Student: The target is a GNAT family N-acetyltransferase from Enterobacterales.

Target sequence: MPELVDPTDSLISFQYAFSNGLIKPSPCIVHPNMKVLLDDAEGTPRFTYAFFEGENVKGVAIYVPAEFVEGKPCFGVGYAVADEYKAQGIGTQLLIASIEEMQYGFRNSFNEFYVEAIVGVGNQASNKLAAKVLSDTPEPGTDSYSGKPINQYMKLFKTTK

Starting minibinder: SRLSREERRRKFRQPYYNPDLTVDEIERAAERVLDFQNAYSGKDEAFKKEQREKFKKLVKKLREAGADPIQMFIGLNNFNQKLKVIDFQ

Here is the predicted structure of the unmutated complex.
Amino acid sequence: MPELVDPTDSLISFQYAFSNGLIKPSPCIVHPNMKVLLDDAEGTPRFTYAFFEGENVKGVAIYVPAEFVEGKPCFGVGYAVADEYKAQGIGTQLLIASIEEMQYGFRNSFNEFYVEAIVGVGNQASNKLAAKVLSDTPEPGTDSYSGKPINQYMKLFKTTK
Amino acid sequence: SRLSREERRRKFRQPYYNPDLTVDEIERAAERVLDFQNAYSGKDEAFKKEQREKFKKLVKKLREAGADPIQMFIGLNNFNQKLKVIDFQ
Repeated sequence: MPELVDPTDSLISFQYAFSNGLIKPSPCIVHPNMKVLLDDAEGTPRFTYAFFEGENVKGVAIYVPAEFVEGKPCFGVGYAVADEYKAQGIGTQLLIASIEEMQYGFRNSFNEFYVEAIVGVGNQASNKLAAKVLSDTPEPGTDSYSGKPINQYMKLFKTTK
Repeated sequence: SRLSREERRRKFRQPYYNPDLTVDEIERAAERVLDFQNAYSGKDEAFKKEQREKFKKLVKKLREAGADPIQMFIGLNNFNQKLKVIDFQ
């Protein structure tokens, strides 16, 4: 029986692993106040960008490699913001800062890459965020697994020089 | 590896620490992370070879010390994080 993916579970798991010293994310280069973890998610590389307040994780932006789009790399993104930090622009800050880290980090690997967010139609906050950071013209669709309506947000970014 | 939309959702939800993994599984997962770093780094082959040898020495040291899964995970994850994985150059 399939369940919908909930990014909040990933936030909780990240907080648990961090609080117990099981992971030690590294400061980012462009935004040193943000940290990043590269790990293995059941055989797939995954990058997790996180903002902190002390020992508390404010939010995470999670990237996994996706199928190439028009011959260019594509990364799927999910994100979650902890309840006590919601409505403070943390999600916007996370996506913008993490994309800037990727633009810098991949500067010698490729010239351009896509970021893709798949958002359920009923998730107003995530739709507003994706429209703001990625594209205000999402492609509507249906999640073939759950049958629920979704919006696909996608934007091409250039790596920095 | 590159994932379909459905496969991606499952990967987003994977825990950051899985207590059910064996020492062997933890080693293989950490090696995949090192391989990813090397695939996207701008470093030459001599650097990549040296990093693989350091990784192997660390694994050997941990196993000879009788490291349990938690100790293995922390040690290998810290090794990979010290390589400034996300810099990619």

Tutor: All structures and binding effects here are computed predictions, not laboratory measurements.

Student: Is K11R worth making in the binder?

Tutor: Not for binding; no change is expected. In helix 1, lysine already forms a salt bridge with target E42. Arginine keeps it and adds hydrogen bonds to target T44 and the A41 backbone, without evident benefit. The starting design remains the incumbent, our best so far.

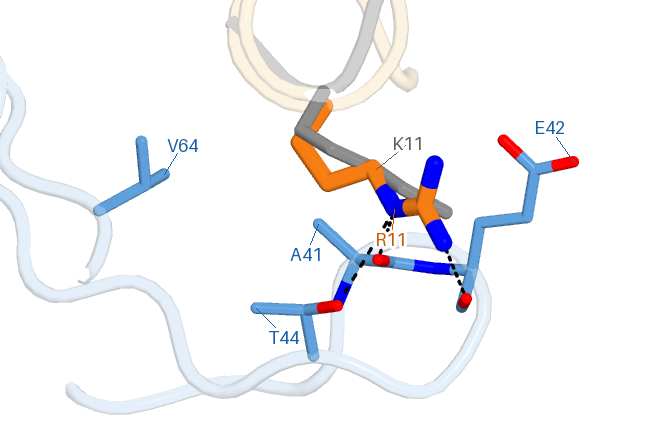
K11R beside target A41, E42 and T44, with the old side chain gray, the new one orange and target residues blue. Throughout, dashed lines are the polar contacts of just the one model drawn; the text goes by what most predictions agree on, which may be fewer bonds.

Student: Does R10E make it a weaker binder?

Tutor: No, predicted binding is unchanged. This helix 1 position loses its salt bridge to target E42, which suggests that pairing is dispensable. The incumbent stays.

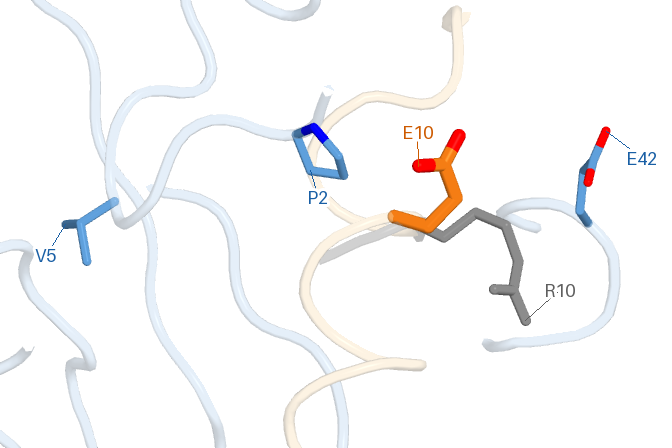
R10E with target P2, V5 and E42.

Student: Is binding lost with R2M and R8Y?

Tutor: No, it's predicted to be preserved. The binder's opening loop gives up R2's contact with target F68. In helix 1, tyrosine still lies against target V64 and A66, reaches G76, and replaces the salt bridge to E116 with a hydrogen bond. Neither edit is kept.

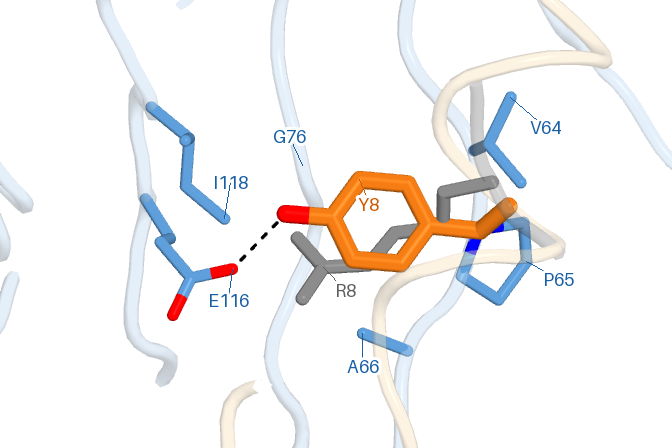
R8Y near target V64, A66, G76 and E116.

Student: What do E6N and Y16E do to affinity?

Tutor: Nothing meaningful; modelled affinity holds steady. Position 6, in helix 1, touches target Y145 either way. The binder's loop residue Y16 nestles among target F14, L37, R46 and T48. Glutamate sheds much of that packing and sits near the target's negative D39, but a new salt bridge to R46 may compensate. We keep the incumbent.

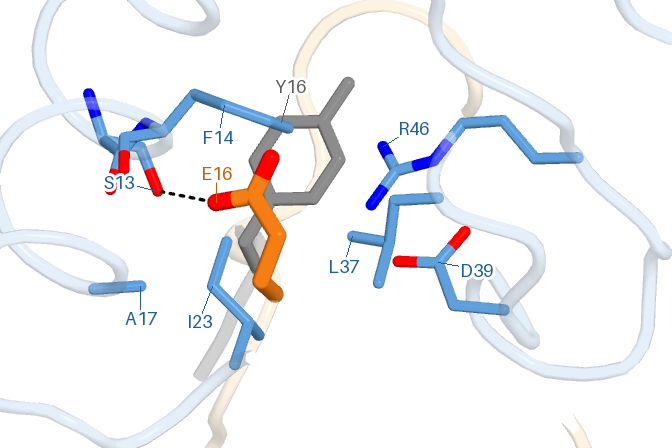
Y16E among target S13, F14, D39 and R46.

Student: Would Q37R with Y40D tighten or loosen the grip?

Tutor: Neither, by the prediction. Both sit in helix 2. Arginine rests on target L38 as glutamine does, while aspartate loses tyrosine's contacts with the target's aromatic F106 and F110. The contacts don't explain why that loss is tolerated. Neither edit carries forward.

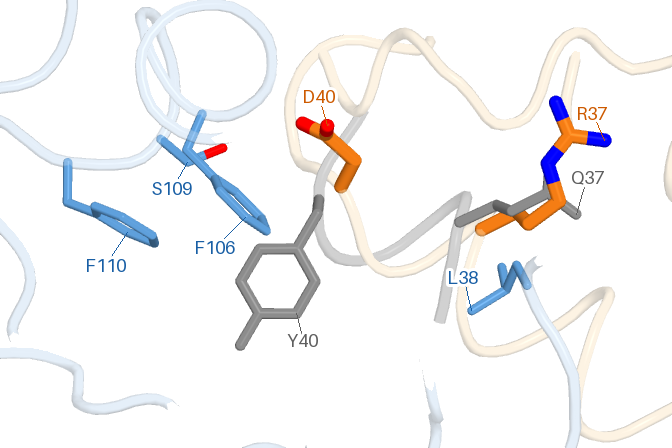
Y40D and Q37R with target L38, F106, S109 and F110.

Student: Is Q14S with N77Q a gain or a loss?

Tutor: A predicted gain. In the loop after helix 1, serine retains glutamine's contacts and adds a hydrogen bond to target E42. In helix 4, N77 only grazes the target, whereas Q77 hydrogen-bonds to the backbone of target L22 and K24 and meets I23 and L37. Its extra methylene may supply the reach, but neither edit can be credited alone. This mutant becomes the incumbent.

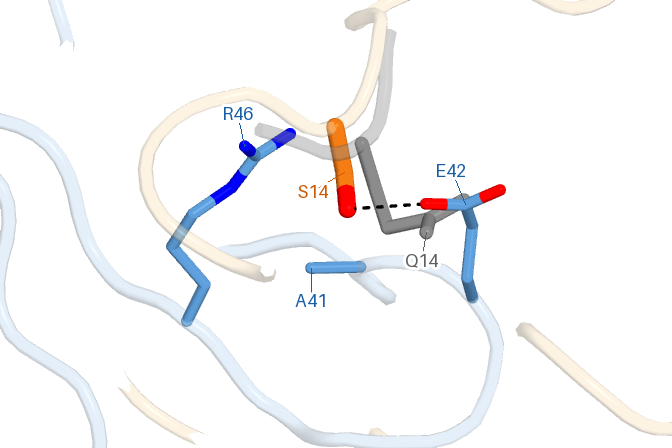
Q14S beside target A41, E42 and R46.

Student: Is Q81M worth adding?

Tutor: Not for binding, which is expected to stay level. This helix 4 glutamine hydrogen-bonds to target S26 and the backbone of V36 and L38. Methionine forfeits those bonds and lies against target L37 and L38, perhaps an even trade. The binder keeps Q81.

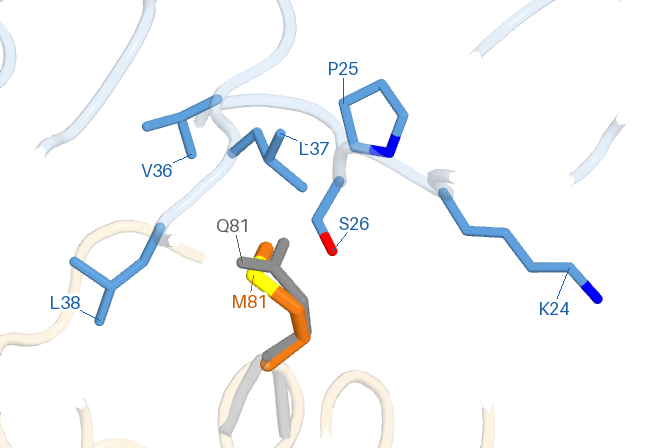
Q81M near target S26, V36, L37 and L38.

Student: Does Y16K weaken the binder?

Tutor: Yes, predicted binding is weaker. Lysine preserves much of tyrosine's packing and a hydrogen bond to target T48, but puts a positive charge beside target R46. Since the mutant with glutamate here holds steady, repulsion is a likelier cause than losing the ring alone. The binder keeps Y16.

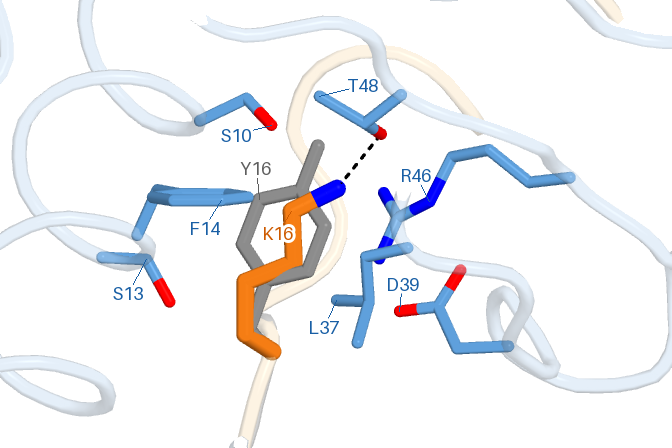
Y16K among target F14, L37, R46 and T48.

Student: Is binding lost with A46G and D87V?

Tutor: No, it holds in the model. Binder position 46, in helix 3, has no lasting target contact either way. In helix 4, valine gives up aspartate's salt bridge to target R107 and only brushes V36, so that bridge also looks optional. The incumbent stands.

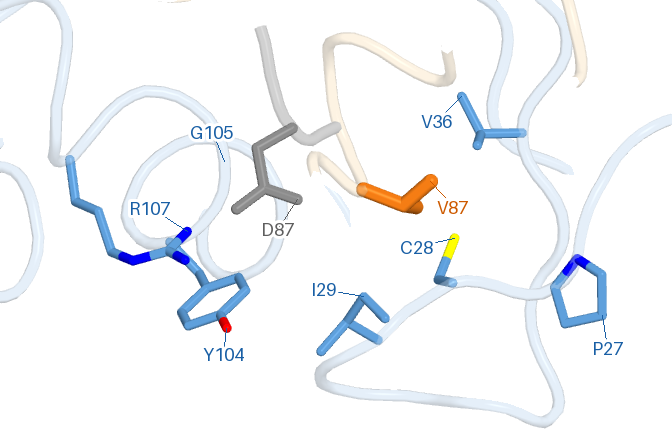
D87V with target V36, G105 and R107.

Student: What do R5D and F73L do to affinity?

Tutor: Computed affinity hardly moves. In helix 1, aspartate loses arginine's salt bridge to target E116 and approaches the like-charged D143, though it hydrogen-bonds to the S144 backbone. In helix 4, leucine loses phenylalanine's packing against target I23. Contacts gained elsewhere, including a salt bridge from binder R10 to target E42, may offset this. Neither edit is kept.

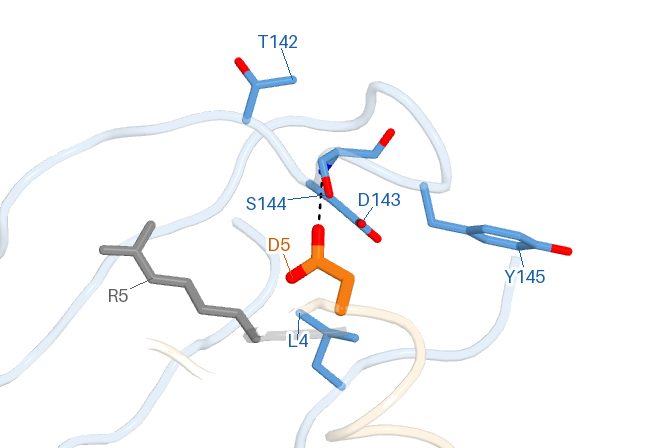
R5D near target D143, S144 and Y145, with the old binder overlaid on the new pose.

Student: Would I86L and Q89Y tighten or loosen the grip?

Tutor: Neither is expected. In helix 4, leucine has less contact with target F106 than isoleucine does. At the binder's tail, tyrosine loses glutamine's hydrogen bond to target S26 and trades contact with I29 for V36. The incumbent stays.

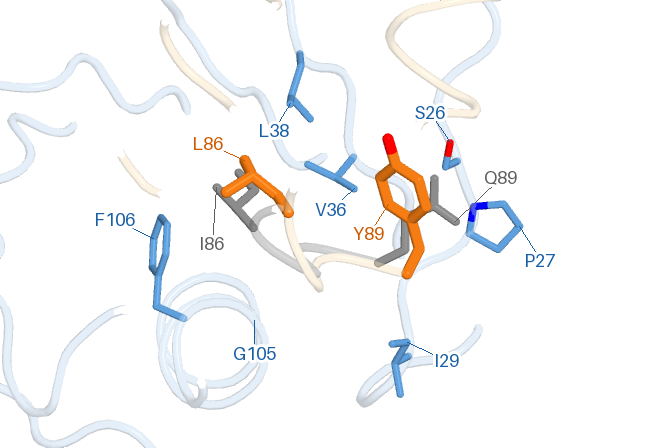
Q89Y and I86L with target S26, I29, V36 and F106.

Student: Is F88W a gain or a loss?

Tutor: A predicted wash. The larger ring, at the end of helix 4, shifts from target V36 and L38 to F47 and F106, apparently exchanging one hydrophobic patch for a comparable one. The binder keeps F88.

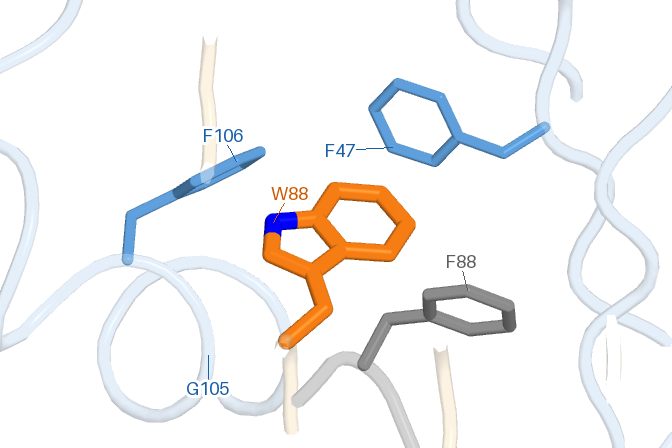
F88W near target F47, G105 and F106, with the old binder overlaid on the new pose.

Student: Are F36E and Q89L worth making?

Tutor: Probably not; binding is predicted to fall. In helix 2, F36 fits against target L38, P45, F47 and P65, and glutamate retains only P45. At the tail, leucine leaves target S26 and I29 for V36, losing a hydrogen bond. Placing charge on a hydrophobic patch is a plausible cause, though the edits aren't separated. Both are dropped.

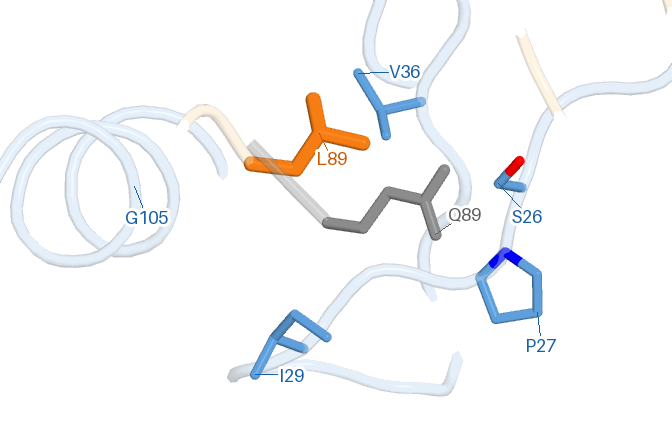
Q89L with target S26, I29 and V36.

Student: Do R13K and F88W together weaken binding?

Tutor: No, it's predicted to stay the same. In helix 1, lysine loses arginine's salt bridge to target D9. Tryptophan here stays on target V36 and L38, like phenylalanine, so neither of its placements shows an advantage. The incumbent stands.

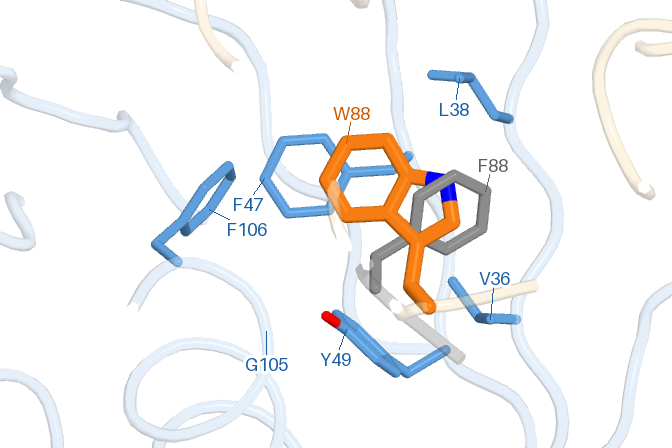
F88W among target V36, L38, F47 and F106.

Student: Is binding lost with K84M?

Tutor: No, a gain is predicted. This helix 4 lysine has no stable target contact, while methionine settles against target V36 and L38. A flexible, uncharged side chain probably suits that hydrophobic surface better. This mutant becomes the incumbent.

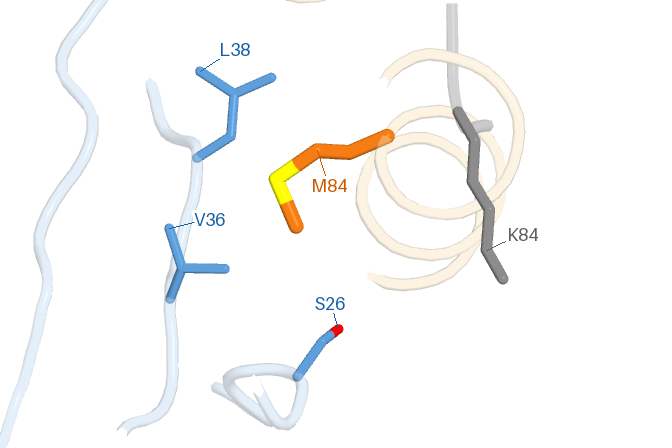
K84M beside target S26, V36 and L38.

Student: Which design is best overall?

Tutor: The one carrying Q14S, N77Q and K84M. It is predicted to bind better than the start, with a confidently modelled interface.

Final sequence: SRLSREERRRKFRSPYYNPDLTVDEIERAAERVLDFQNAYSGKDEAFKKEQREKFKKLVKKLREAGADPIQMFIGLQNFNQKLMVIDFQ

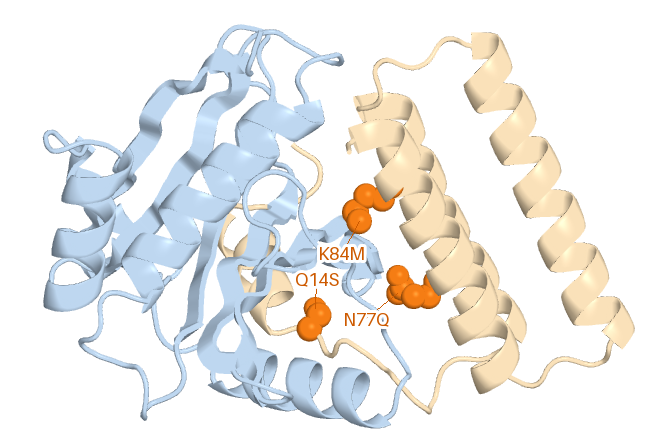
The final complex, with the target pale blue, the binder pale orange and side chains that differ from the start as orange spheres.

Student: What does this target want from a binder?

Tutor: The predictions favor hydrophobic cover for the target strand bearing V36 and L38, with methionine at binder position 84 the clearest example. They also favor the polar binder pair S14 and Q77, although Q77's hydrogen bonds don't persist in the final model.

On the binder, Y16 and F36 provide broad aromatic contacts worth keeping, as does F12, which no mutant tests. The predictions disfavor lysine at 16, beside target R46, and the combination of F36E with Q89L. Several salt bridges appear expendable, and a larger ring at binder position 88 brings no expected gain.